The target is a BRCT domain-containing protein from Pseudomonadota, possibly represented here by just one of its domains.

Target sequence: MNLHFLYRNAKGETKHYEVANWVEAGYYVSGFCLAARALRTFRKDRVIEYLRGGYALLAEPYMPAPPKIARARTSGFDRNLPQITFTGFAQEHRSDLERRAGVAGLRVVQSVTQSLTFLCTGPNAGPKKVAKARDQRVYILTEWQLSALLETGELPDDYWD

Starting minibinder: SLALRFKLLALEKKLQQIEAAYQKNRTKEGEKEYMRKYEEIMQEMRRVRREIAREAEEEAAQQ

This is the structural model for those sequences.
Amino acid sequence: MNLHFLYRNAKGETKHYEVANWVEAGYYVSGFCLAARALRTFRKDRVIEYLRGGYALLAEPYMPAPPKIARARTSGFDRNLPQITFTGFAQEHRSDLERRAGVAGLRVVQSVTQSLTFLCTGPNAGPKKVAKARDQRVYILTEWQLSALLETGELPDDYWD
Amino acid sequence: SLALRFKLLALEKKLQQIEAAYQKNRTKEGEKEYMRKYEEIMQEMRRVRREIAREAEEEAAQQ
Repeated sequence: MNLHFLYRNAKGETKHYEVANWVEAGYYVSGFCLAARALRTFRKDRVIEYLRGGYALLAEPYMPAPPKIARARTSGFDRNLPQITFTGFAQEHRSDLERRAGVAGLRVVQSVTQSLTFLCTGPNAGPKKVAKARDQRVYILTEWQLSALLETGELPDDYWD
Repeated sequence: SLALRFKLLALEKKLQQIEAAYQKNRTKEGEKEYMRKYEEIMQEMRRVRREIAREAEEEAAQQ
């Protein structure tokens, strides 16, 4: 049974979402977002209204905002950290972005690898690199979207627009 | 933690990739491979989501 709800993004825009095969986990509900044709994670605190009796489908339909301060990761460094690379930035600016991504817990790589999760694009992004990333379903982010991701661990609401 | 959230996004990307691969290979064998990989990834996503929730509960209890 699909979940229907009205959701307010960070810009204050309200949109109706329908989500299939959803899973509830604490502050979040995740599943296949029909509008995005992709898996998405939604914050329960941003839901304005559950539609068609949807709140009865959840064990905890109402939750506060997730904590902003994330705990340190558990013991042991995981070499399988999600990978990020950059294209279209001046070297000094790229080095700063790479440092911030590394501190946040992403593995910085220098190319669009088979395991790449994120590509951050600047003004001079190479079209071949972007096309390769898109073909591999990599999340392609502007610098602003990357900054939001590094602060929250979530794709910003405007990524899906 | 941020690390767990990044891992969740990486798993979601992987699901998108296997779905795309299945759409290109709609044979019986392709469907079976897709369903196997889908279930593996979904199980790992459930584990990651539970750990995120556990961390949030621990943070709340310390407040």

All structures and binding effects described here are computed predictions, and none has been measured.

## Step 1: R5I and R49E

With R5I and R49E in the starting design, the modelled interface deteriorates sharply. R5, in the binder's first helix, hydrogen-bonds to target Y28, while R49, in the second, bonds to target S30. Isoleucine still touches target Y28 and G153 but cannot make a side-chain hydrogen bond, and glutamate rests against target V23 instead of bonding to S30. The binder also moves, and its F6 loses target G105 and G153. Removing two positive charges may contribute, but the mutations cannot be judged separately. The starting design remains the template, the best design so far.

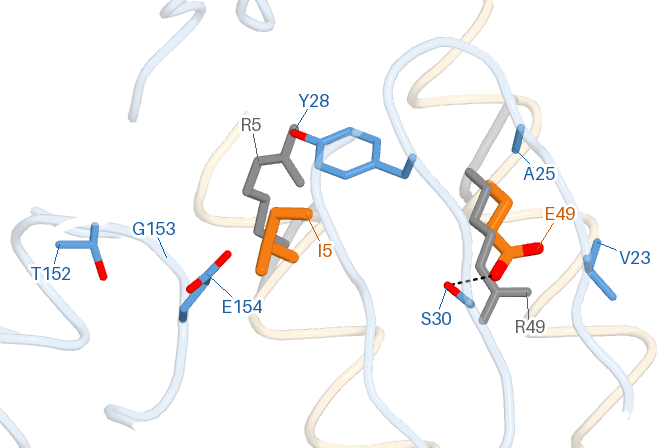
R5I and R49E near target Y28, S30 and G153, with old side chains gray, new ones orange and target residues blue. The close-ups each come from a single predicted structure, whose polar contacts are dashed; the text goes by what most predictions agree on, which may be fewer bonds.

## Step 2: A53L

A53L is predicted to be tolerated, with no clear gain. The alanine, in the second helix, only grazes target G26, and leucine finds no lasting partner, so the added hydrophobic surface seems to go unused. The template keeps alanine.

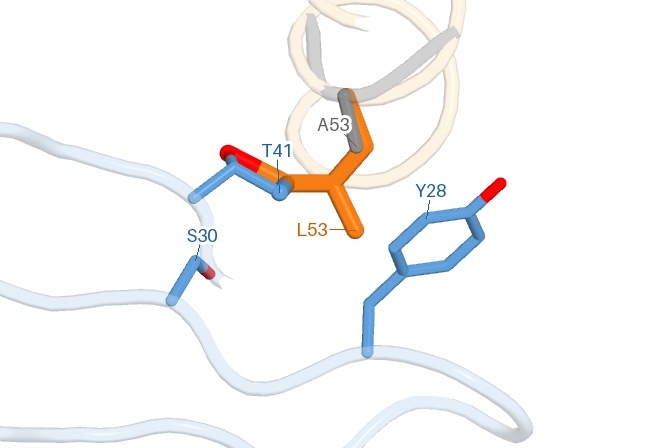
A53L near target Y28, S30 and T41, with the old binder superimposed on the new pose.

## Step 3: Y38R

Y38R is predicted to improve binding and is carried into the template. Neither tyrosine nor arginine at this second-helix position makes persistent contact with the target, and the only change elsewhere is that binder Q17 leaves target R137. The contacts do not explain the gain; an effect on the binder's helix or overall charge is possible.

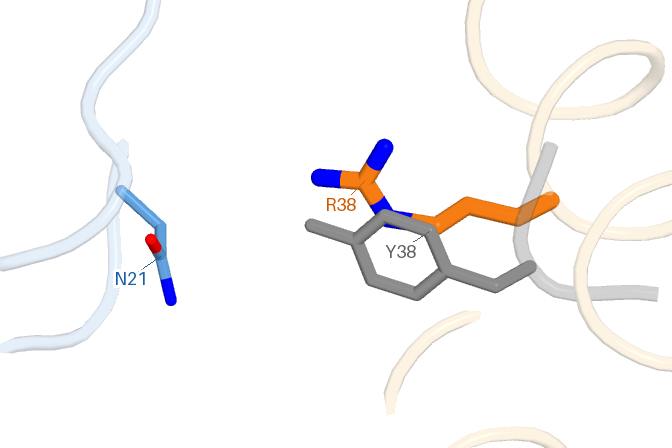
Y38R shown with target N21.

## Step 4: L9V

The L9V variant ranks far worse and is dropped. L9, in the first helix, nestles against target F118, Y139 and L155, with a backbone hydrogen bond to Y139. Valine touches the same three residues, but that bond disappears, as do the binder's R5 bond to target Y28 and Q16 contact with target R137. Being shorter and branched close to the backbone, valine probably fills this hydrophobic site less well and is less comfortable in a helix.

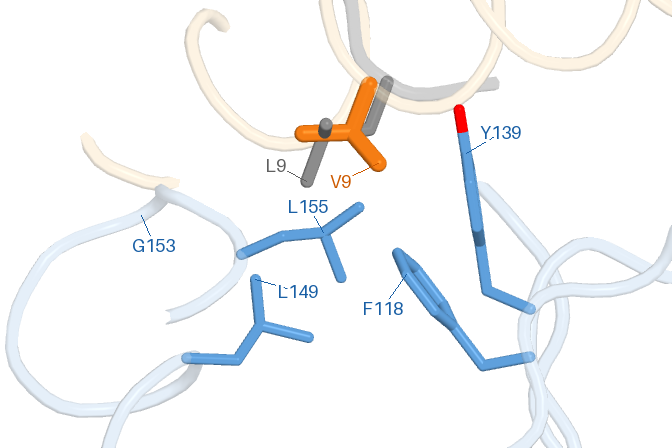
L9V beside target F118, Y139 and L155.

## Step 5: K13R

K13R is predicted to impair binding. The first-helix lysine donates a hydrogen bond to the backbone of target L116 and lies along R137, V138 and Y139. Arginine keeps all of these, adds a bond to the Q136 backbone and presses against L116 and T117, while binder Q17 loses target Q136. The richer set of contacts does not account for the decline, though the site may suit a compact ammonium group better than a broad guanidinium. Lysine stays.

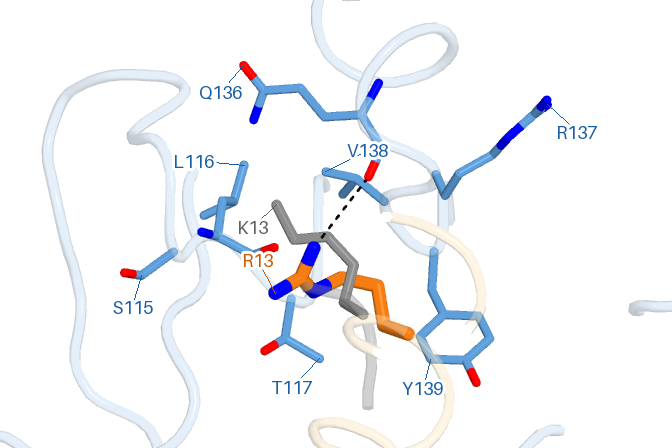
K13R among target L116, T117 and Q136 to Y139.

## Step 6: S1L

S1L is inferior to the template by the score. The binder's N-terminal serine lightly brushes target I69, R71 and R73. Leucine settles against I69, and binder R49 gains target V23, so the contacts offer no evident cause. Perhaps a hydrophobic residue is a poor exchange for serine, which can cap the start of a helix. The mutation is not kept.

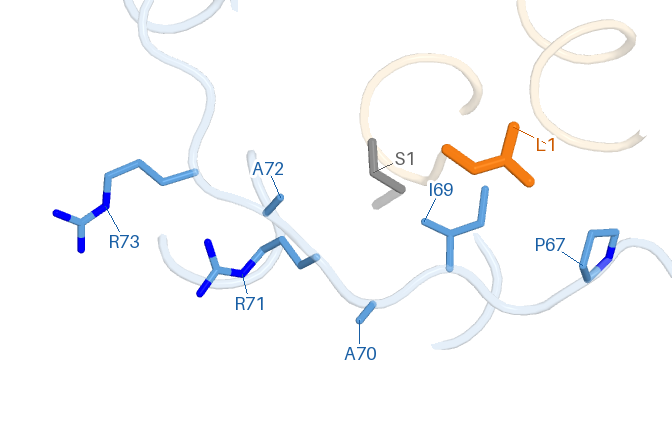
S1L beside target I69, R71 and R73.

## Step 7: L9A and K13R

Together, L9A and K13R are predicted to be severely damaging, and the template is unchanged. The binder can no longer be placed reliably, so new contacts cannot be assigned. Alanine removes most of the side chain that meets target F118, Y139 and L155, while arginine replaces the lysine bonded to the L116 backbone. Since K13R alone does less harm, the further decline points to L9A, at least in this combination.

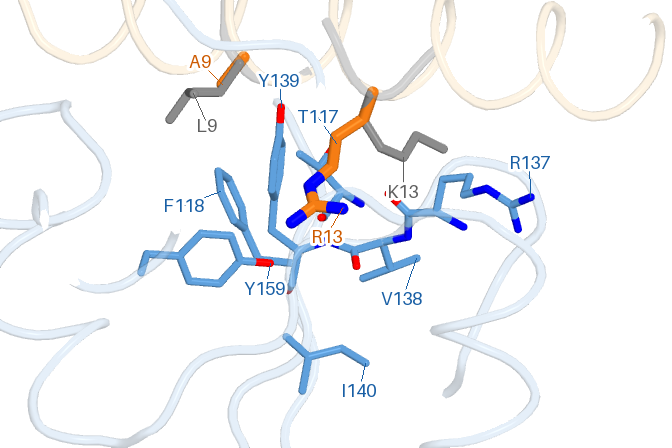
L9A and K13R near target F118, R137 and Y139, with the variant superimposed on the earlier design's pose.

## Step 8: A10R

A10R makes the modelled interface deteriorate greatly and is rejected. A10, in the first helix, sets its methyl group against target P82 and T117. Arginine retains P82 and reaches the N80 backbone with a hydrogen bond, but gives up T117. A long, charged side chain probably fits badly where the helix approaches the target so closely, and the new bond does not compensate.

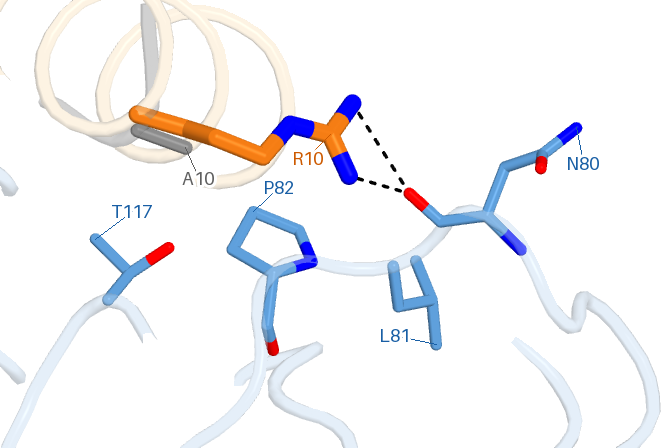
A10R near target N80, P82 and T117.

## Step 9: K13E

With K13E, the design ranks far worse, so lysine is again retained. Glutamate hydrogen-bonds to target T117 and still touches Y139, but loses the L116 backbone bond and the contacts with R137 and V138. Binder R49 also releases target S30. A carboxylate cannot donate a hydrogen bond to a backbone carbonyl, which plausibly makes it a poorer substitute here than arginine.

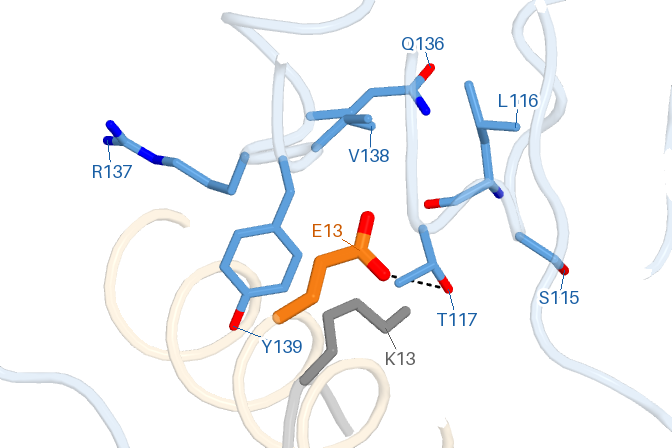
K13E among target L116, T117, R137 and Y139.

## Step 10: E12Y and A56E

The pair E12Y and A56E is predicted to impair binding and is set aside. In the first helix, tyrosine trades the E12 hydrogen bond to target T41 for contact with target L39. In the second, position 56 moves from target P67 to Y27. The binder repositions, with its L15 leaving target L39 and its K13 exchanging target V138 for T117. The aromatic ring may disturb how the helix sits, but either mutation could be responsible.

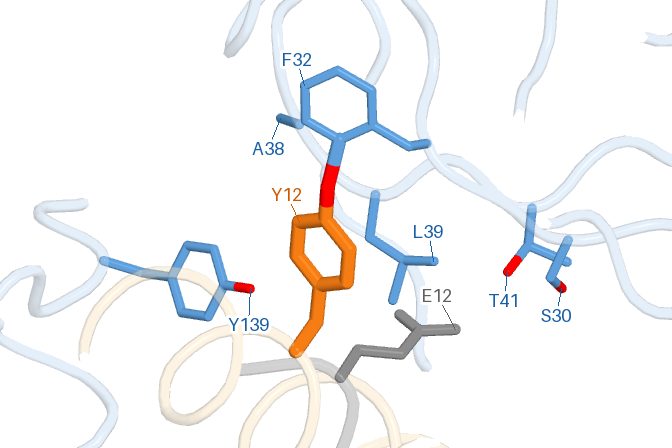
E12Y near target L39, T41 and Y139.

## Step 11: S1Q and A10G

Combining S1Q with A10G gives a design that is greatly inferior by the score, and neither is adopted. Glutamine forms no stable contact where serine skimmed target I69, R71 and R73. Glycine loses the A10 contact with target P82 and only just reaches T117. Removing that methyl group could leave a gap and loosen the helix, although S1Q may share the cost.

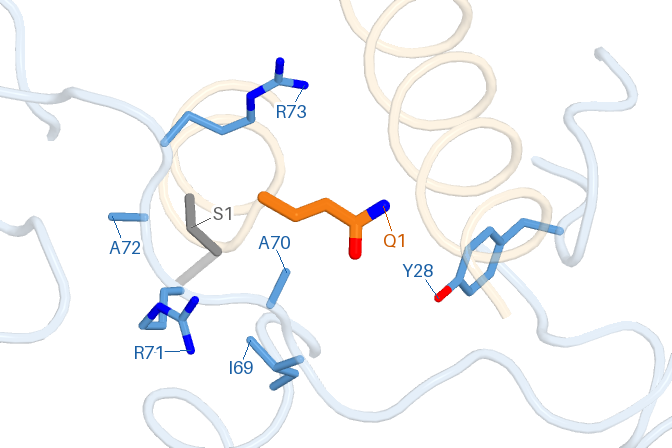
S1Q near target I69, R71 and R73.

## Step 12: A56V

A56V leaves the modelled interface about as good as before. Valine preserves the alanine's contact with target P67 and adds Y27. Both are reasonable partners for a small hydrophobic group, yet this patch appears to offer little reward for extra coverage. The template keeps A56.

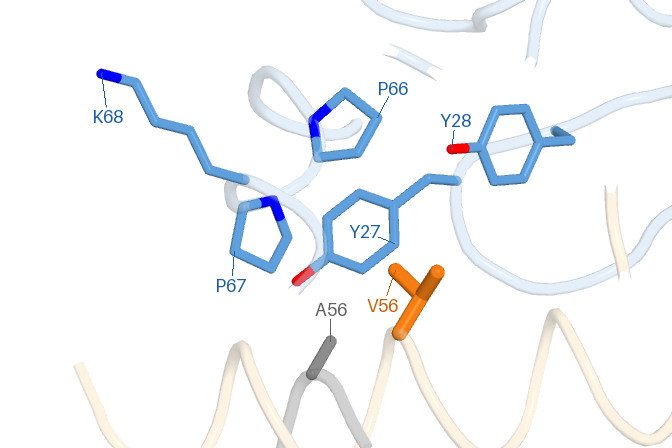
A56V beside target Y27 and P67.

## Step 13: E55R

E55R ranks about level with the template and is not carried forward. Neither side chain at this second-helix position engages the target, though binder Q17 regains target R137. The indifference to a charge reversal suggests that added positive charge is not a general explanation for the Y38R result.

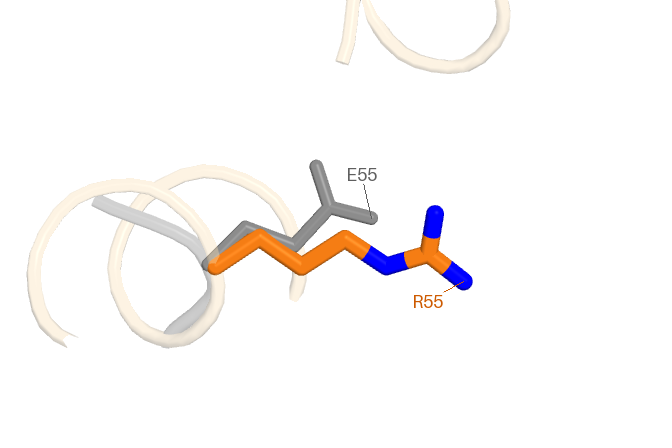
E55R, with the old binder superimposed on the new pose and no target residue close enough to draw.

## Step 14: S1F

The modelled interface deteriorates with S1F, so serine stays. Like leucine, phenylalanine turns a glancing contact into packing against target I69. Binder A53 gains target A25, but three binder contacts vanish: F6 with target G153, E12 with T41 and A56 with P67. Both hydrophobic replacements thus reach I69 at a net cost, consistent with a preference for a small, polar N-terminal residue.

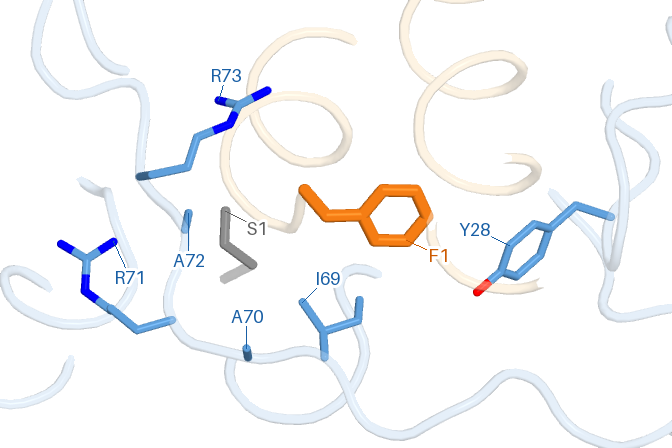
S1F beside target I69, R71 and R73.

## Step 15: K13E and A56F

K13E with A56F ranks worse, and the template stands. Glutamate touches target T117 and Y139 but again lacks the lysine's hold on L116, R137 and V138. Phenylalanine at position 56 spans target Y27 and P67, while binder F6 loses target G153. The decline is smaller than with K13E alone, so the aromatic contact may offset some of the harm, but A56F is not tested by itself.

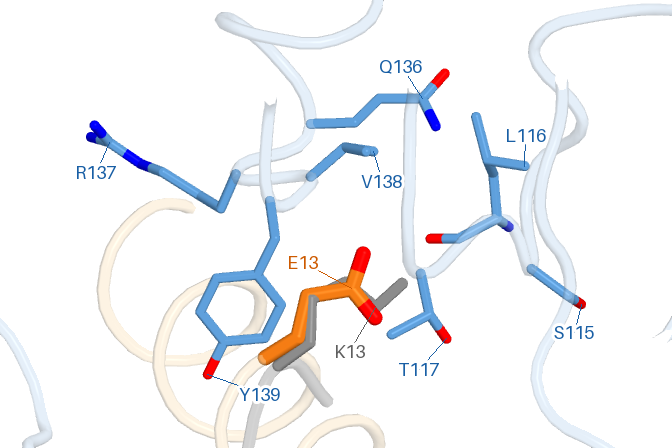
K13E near target L116, T117 and Y139.

## Step 16: R5K

R5K is predicted to be tolerated without being advantageous, and arginine is retained. In the template, R5 hydrogen-bonds to target Y28, touches I69 and G153, and forms a salt bridge with E154. Lysine keeps G153 and the salt bridge but bonds to the T152 backbone instead. As the binder adjusts its position, its E12, L15 and R49 lose target T41, L39 and S30, respectively. Those contacts seem dispensable here, and the positive charge facing E154 may matter more.

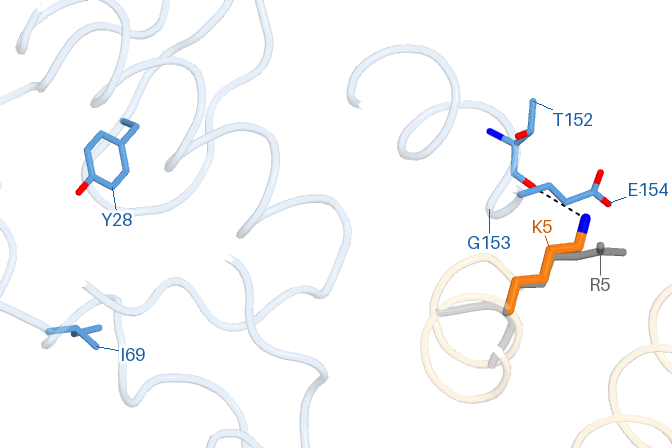
R5K near target Y28, T152, G153 and E154.

## Step 17: K7Y and Q16R

K7Y and Q16R together are predicted to be advantageous, and both enter the template. In the first helix, K7 only grazes target P82, and tyrosine makes similarly faint contact with F77, D78 and P82. Q16 rests against target A38 and R137, whereas arginine hydrogen-bonds to the R137 backbone and lies against R137, Y139 and W160. Guanidinium suits both backbone carbonyls and aromatic rings, making Q16R a plausible contributor, though neither mutation is isolated. The binder settles differently: its Q17 regains target R137, while its R5, E12 and L15 release target Y28, T41 and L39.

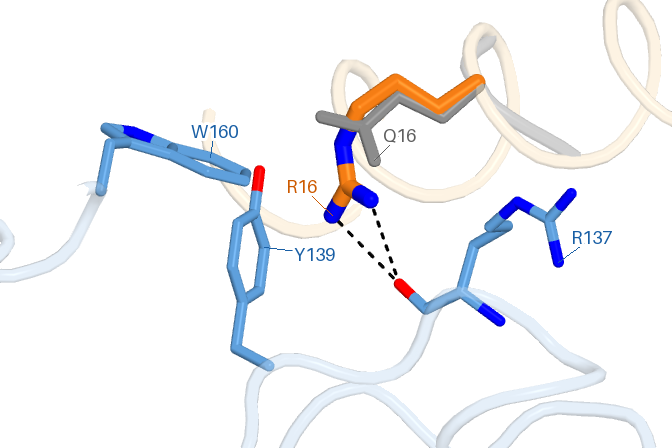
Q16R beside target R137, Y139 and W160, with the old binder superimposed on the new pose.

## What the target favors

The best design carries K7Y, Q16R and Y38R. It ranks far better than the starting design, and its interface is predicted with confidence.

Final minibinder: SLALRFYLLALEKKLRQIEAAYQKNRTKEGEKEYMRKREEIMQEMRRVRREIAREAEEEAAQQ

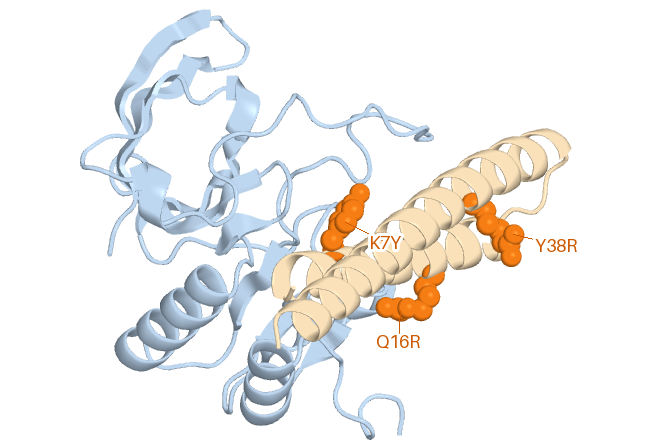
The final complex, with the target pale blue, the binder pale orange and side chains that differ from the start as orange spheres.

The predictions favor an interface carried by the binder's first helix. At its hydrophobic center, L9 meets target F118, Y139 and L155, and A10 fits closely against P82 and T117. Binder F6 covers target A104, L106, L149, L150 and G153, with L2 on T152 and L11 on F77, although these three binder positions are never varied.

Basic side chains flank this center. Position 5 accepts arginine or lysine opposite target E154, and position 13 prefers lysine for the L116 backbone. R16, introduced alongside Y7, reaches the R137 backbone, Y139 and W160, while binder Q17 lies against target Q136 and R137. Arginine is also preferred to tyrosine at position 38, for reasons the contacts leave open.

The predictions argue against shortening L9, putting arginine or perhaps glycine at position 10, replacing K13 with arginine or glutamate, and placing a large hydrophobic residue at position 1. Single mutations at positions 53, 55 and 56 make little difference. Against this target, a side chain's fit appears to count for more than the number of residues it touches.